Engineer: The target is a bacterial proteasome subunit beta, with this sequence: MTCIVGWIDQNCMVMGGDSAGIGGYDVIIRKDPKVFTLSQSQGPDMLIGFTSSFRMGQLLMTLEVPTAQEEKKPFLFMVKQFIPAVRKLFQNGGFLKKEKEQERGGTFLVGYRGRLFQVEDDFQVGESRMPYDAVGCGADFALGALRAMEQTGYKTSPERKVLLALQVAHTQSAGVRPPFKILKVDLKNTK

The starting design is a 91-residue minibinder: HLSTEERIEIALLRLFELSEEYGGEIEYKLEVVDEEDDENQIITLTLQGNTLEVDLGGGIIVFFELYSADQIKSIAKQIKGYADYLRENLN

Predicted structure:
Amino acid sequence: MTCIVGWIDQNCMVMGGDSAGIGGYDVIIRKDPKVFTLSQSQGPDMLIGFTSSFRMGQLLMTLEVPTAQEEKKPFLFMVKQFIPAVRKLFQNGGFLKKEKEQERGGTFLVGYRGRLFQVEDDFQVGESRMPYDAVGCGADFALGALRAMEQTGYKTSPERKVLLALQVAHTQSAGVRPPFKILKVDLKNTK
Amino acid sequence: HLSTEERIEIALLRLFELSEEYGGEIEYKLEVVDEEDDENQIITLTLQGNTLEVDLGGGIIVFFELYSADQIKSIAKQIKGYADYLRENLN
């Protein structure tokens, strides 16, 4: 059980996650993170936050994304270059599940070039109209909190907005536990 | 000579005491230098209310809930653990 929250604006990408690992009715606070960065030799860093499977997260930490002829439009990069690399990684790692004649992966968020994408377990790539998104067992509570902050004009740093969303999810979901690890990537401006 | 974990513990106690004495509406901030090997890492500790923000550098921030002095030893150990884990994986 997991809650991952992403936030973007013109200056940064922020992604936060909880620390719970759950086996049956037991809760274990894990040291290994649910959010991490992927550094590219010839491209911008990517933020990853994953749900429900630490094995999937471990595989994603090793992802090598092709940088040759990187697609200029971020969404097309995700669909045409990122997803095929992820599918191959999961297949090679023995992670893919067959469910009703479809290969299934898992759900995770991706921050990339100032955009926030959700990858679903059928490998579709989505992008919310909002500058934030959440996945996992507490996601609806986190999204509600972020929506309320937006509607009331609540002013605080992006990382504190993500924190509050995770705190709200924690109060309502046993599967969401502190400490909350939050990563902030400053977006480079050429002009 | 105090270990980095012990210095974090002392810093957390000071922040907690300030918050208890002067109120939690104000931010209280201290820095601890993690002098592991030949590289120094600055750990910035910020307490406001019951929210402890731990900035490990490189855009990496961990938030703890701090309600009691009894938690401080455990939180200090966890902070040092995070700093060690990140150093091993940032290089």

Where does it sit on the target?

Analyst: It lies along the target strand from F180 to K184, beside a helix bearing E159, R160 and L163. Binder residues G59, I61 and F63 form backbone hydrogen bonds with that strand, while the binder's second helix rests against target loop residues K31, P33 and P179. All structures and effects on binding here are computed predictions, not measurements.

Engineer: Could F63K together with Q78Y boost the binder's predicted affinity?

Analyst: No, the pair is predicted to reduce binding greatly. In the starting design, F63 on the binder's fourth strand nestles against target R160, L163 and I182, while Q78 on its second helix only grazes target P179. The variant has no reliable placement. Losing the aromatic packing is a plausible cause, but the two mutations are not separated.

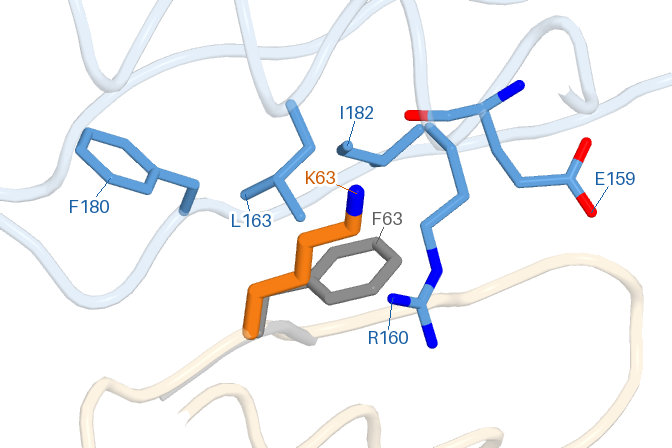
F63K overlaid on the earlier pose, with the old side chain gray, the new one orange, and target E159, R160, L163, F180 and I182 blue. These views use one predicted model apiece and draw its polar contacts as dashes; the discussion ignores those that don't recur across predictions.

Engineer: How does the V62K variant bind compared with the running best?

Analyst: It is predicted to bind far more weakly, so the starting design stays. Binder V62, also on the fourth strand, rests on target P179, and with lysine no convincing complex emerges. A long, charged side chain probably suits that nonpolar ring poorly.

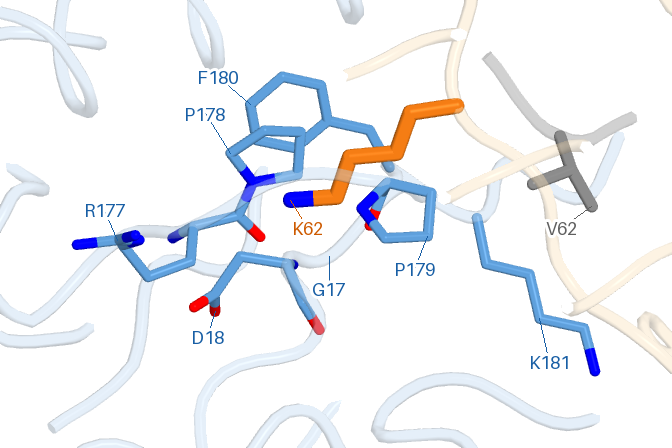
V62K overlaid on the earlier pose, near target P178, P179, F180 and K181.

Engineer: How would you characterise the impact of I61K on the bound state?

Analyst: The modelled bound state is stabilised. Isoleucine at this fourth-strand position lies against target E159 without complementing its charge. Lysine forms a salt bridge with it, the likely source of the gain, and keeps the backbone hydrogen bond to target I182. Binder V62 and Y82 also gain contact with target K181. I61K is carried forward.

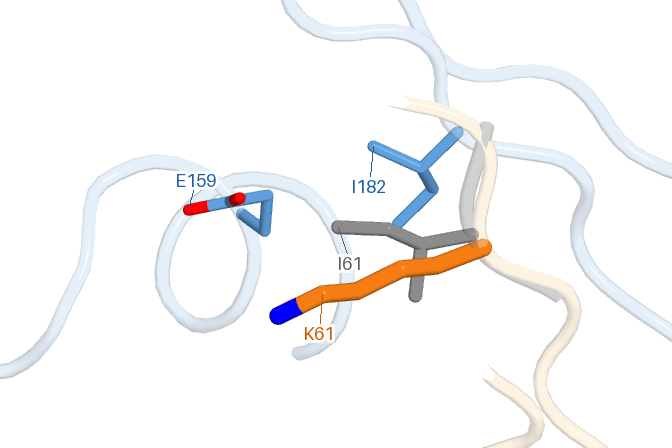
I61K beside target E159 and I182.

Engineer: If G58K were the only difference from the running best, would binding remain the same?

Analyst: No, it is expected to drop sharply. G58 sits in a binder loop with no lasting target contact, and the variant cannot be placed with confidence. The contacts do not explain the loss.

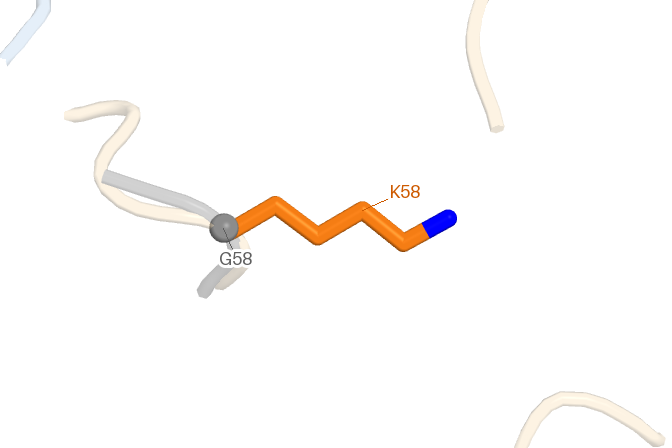
G58K overlaid on the earlier pose, with no target residue close enough to draw.

Engineer: I need a binder at least as good as the running best. Does F16Y with G58K clear that bar?

Analyst: No, its predicted binding falls short. Position 16, on the binder's first helix, makes no steady target contact with either side chain, and K58 merely brushes target L183. Neither observation gives a clear cause.

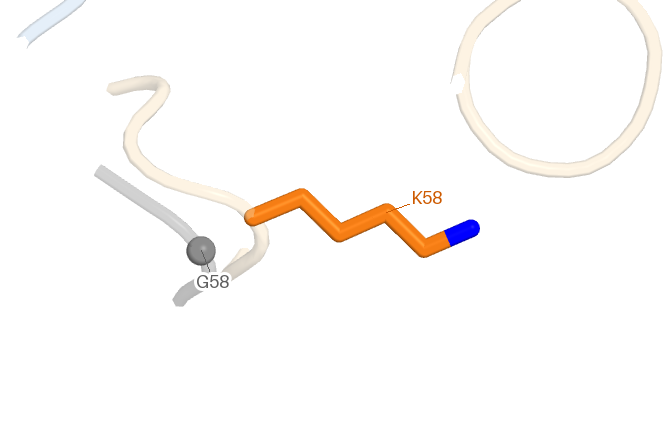
G58K in the variant with F16Y, with no target residue close enough to draw.

Engineer: Does G59W strengthen or weaken the complex?

Analyst: It weakens the predicted complex severely. Binder G59, in the loop before the fourth strand, makes a backbone hydrogen bond to target K184. With tryptophan there is no dependable pose, perhaps because this turn needs glycine's small size or flexibility.

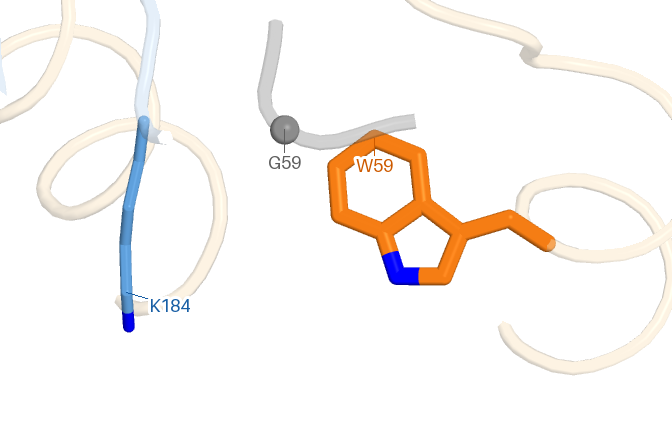
G59W overlaid on the earlier pose, beside target K184.

Engineer: Could K61D boost the computed affinity?

Analyst: No, it is expected to reduce binding greatly. Binder K61 pairs with target E159, whereas aspartate would set one negative charge beside another. That repulsion may be why the variant finds no settled position.

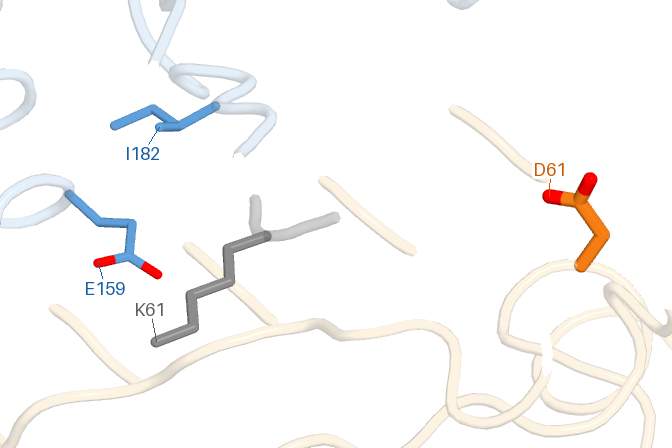
K61D overlaid on the earlier pose, beside target E159 and I182.

Engineer: Describe how the variant with E21K and G58K binds compared with the running best.

Analyst: It is predicted to bind more tightly, and both mutations are carried forward. Neither position 21, on the binder's first helix, nor loop position 58 touches the target steadily before or after, though binder Y82 gains packing against target P33. Since G58K alone fares badly, E21K appears to matter in this pairing, but its effect alone is unknown and the contacts leave the mechanism unclear.

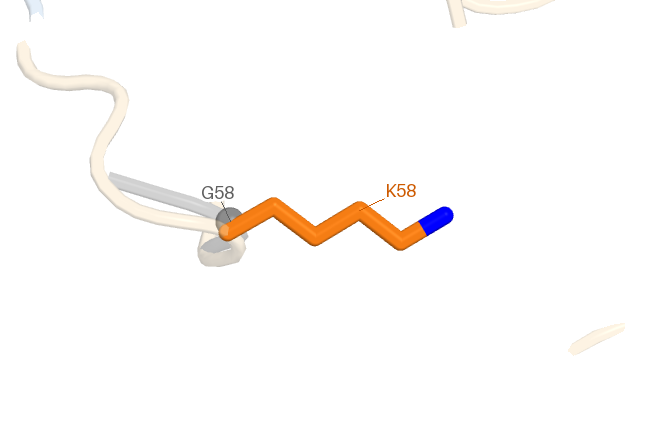
G58K in the variant with E21K, with no target residue close enough to draw.

Engineer: What does T51I do to the bound state?

Analyst: It destabilises it in the prediction. T51, on the binder's third strand, lightly touches target R160, L163 and Q167. Isoleucine settles against L163, yet the design fares worse. A small polar side chain may better suit this partly polar patch.

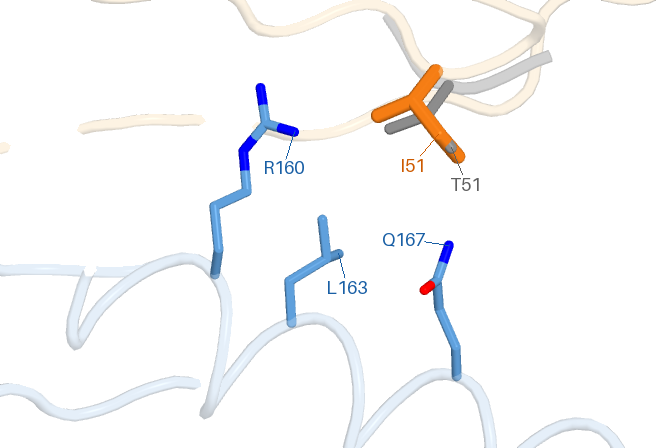
T51I beside target R160, L163 and Q167.

Engineer: With Y82E as the only difference, would binding remain the same?

Analyst: Yes, predicted binding stays about level. Y82, on the binder's second helix, lies against target P33 and K181, and glutamate trades that packing for a salt bridge to K181. The two may be worth roughly the same. The running best keeps Y82.

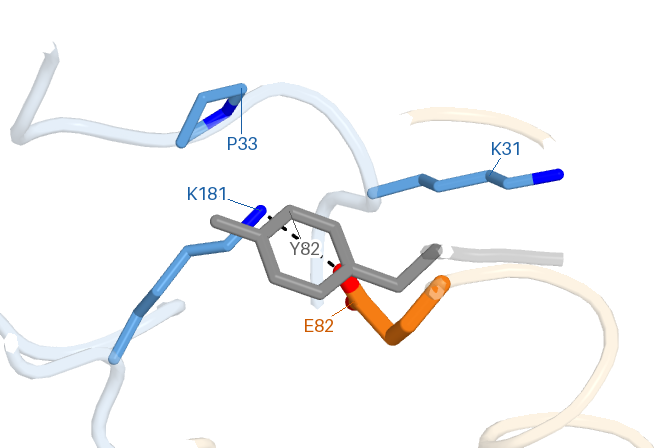
Y82E beside target K31, P33 and K181.

Engineer: Does the K58V variant at least match the running best?

Analyst: No, its computed binding falls far short. Binder K58 has no steady target partner, yet valine leaves the complex without a reliable pose. Its branched side chain might strain the loop, but the contacts offer no explanation.

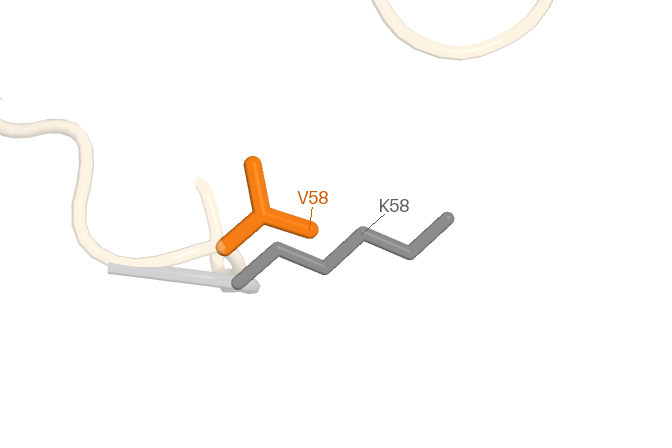
K58V overlaid on the earlier pose, with no target residue close enough to draw.

Engineer: Does L90I strengthen or weaken the complex?

Analyst: It weakens the modelled complex. L90, in the binder's tail, leans on target P33, whereas isoleucine only skims target M61. Binder Y82 also shifts from target P33 to K31 and P179. The changed branching may loosen the fit around P33.

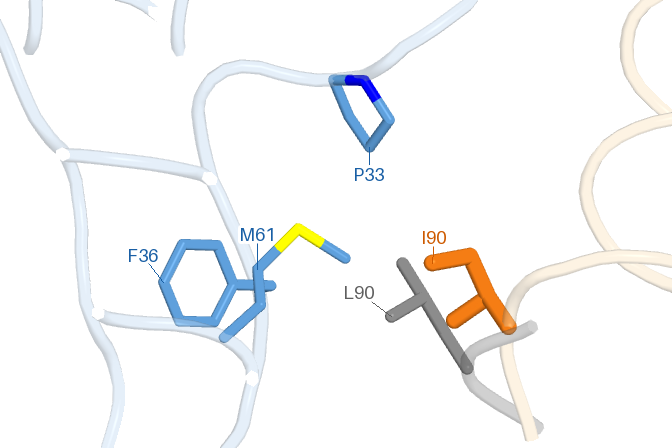
L90I with target P33, F36 and M61.

Engineer: Could K61Y raise the modelled affinity?

Analyst: No, predicted binding falls steeply, and no trustworthy pose remains. Tyrosine is bulky and lacks the positive charge that lets binder K61 pair with target E159, which plausibly explains the loss.

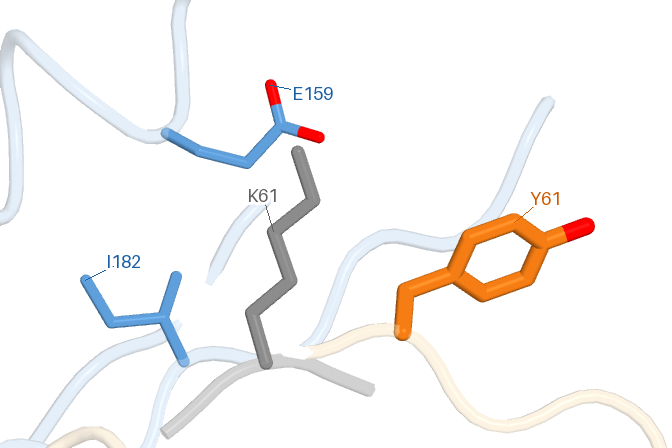
K61Y overlaid on the earlier pose, beside target E159 and I182.

Engineer: How does the E53V variant compare with the running best?

Analyst: It is expected to bind far more weakly. E53, on the binder's third strand, forms a salt bridge with target R160, which valine hardly reaches. Binder F63 also loses its contact with R160, and binder Y82 moves from target P33 to K31 and P179. The glutamate may both attract the arginine and hold it against the aromatic ring of F63.

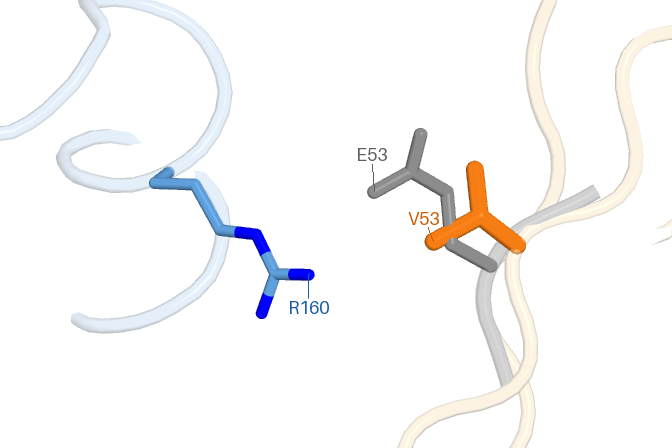
E53V beside target R160.

Engineer: How would you characterise the impact of L86D?

Analyst: The predicted bound state is stabilised, and L86D is carried forward. L86, on the binder's second helix, has no lasting target contact, while aspartate forms a salt bridge with target K181. Binder Y82 gains a hydrogen bond to target S19 and packing against P179, although it and binder L90 let go of target P33. The new interactions seem to outweigh those losses.

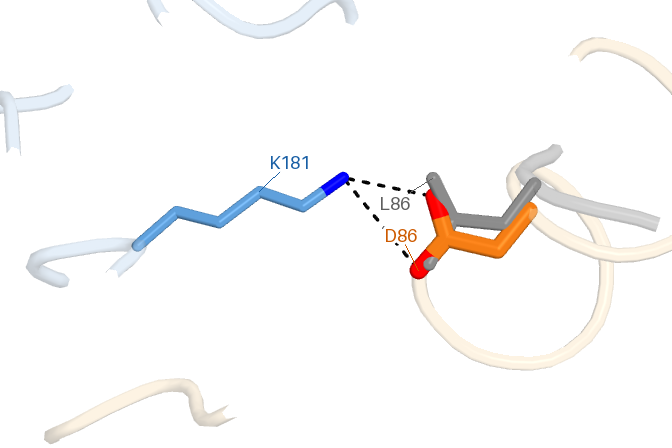
L86D beside target K181.

Engineer: If K61H were the only change, would binding stay the same?

Analyst: No, it is predicted to decrease greatly. Histidine keeps the backbone hydrogen bond to target I182 but loses the salt bridge to E159, probably because it is shorter than lysine and mostly uncharged.

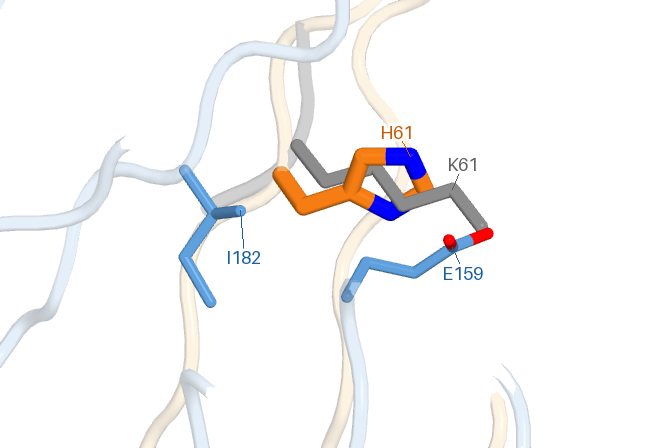
K61H beside target E159 and I182.

Engineer: Which design is best overall?

Analyst: The one carrying E21K, G58K, I61K and L86D, which has a confidently modelled interface and is predicted to bind far better than the start: HLSTEERIEIALLRLFELSEKYGGEIEYKLEVVDEEDDENQIITLTLQGNTLEVDLGKGIKVFFELYSADQIKSIAKQIKGYADYDRENLN

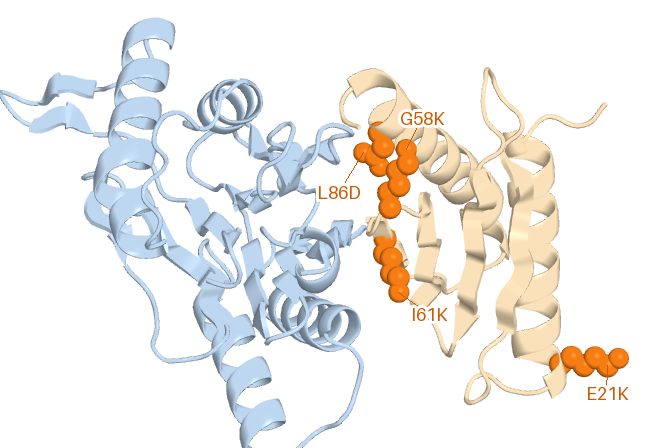
The whole final complex, with the target pale blue, the binder pale orange and the side chains that differ from the start as orange spheres.

Engineer: What does this target want from a binder?

Analyst: The predictions favor backbone pairing from binder positions 59, 61 and 63 to target K184, I182 and F180. Nonpolar side chains support it, with binder I60 on target L183, V62 and F64 on target P179, and F63 against target R160, L163 and I182.

Around that core they favor complementary charges: binder K61 for target E159, E53 for target R160, and D86 for target K181. In the final model, binder T51 and Y82 add hydrogen bonds to target Q167 and S19, and binder Y85 covers target K31 to P33. Position 82 also tolerates glutamate, at least before L86D is present.

The predictions disfavor lysine at binder position 62, tryptophan at 59, valine at 53 or 58, isoleucine at 51 or 90, and acidic or aromatic replacements at 61. Lysine at 58 is favored only alongside E21K, so those mutations are best kept together.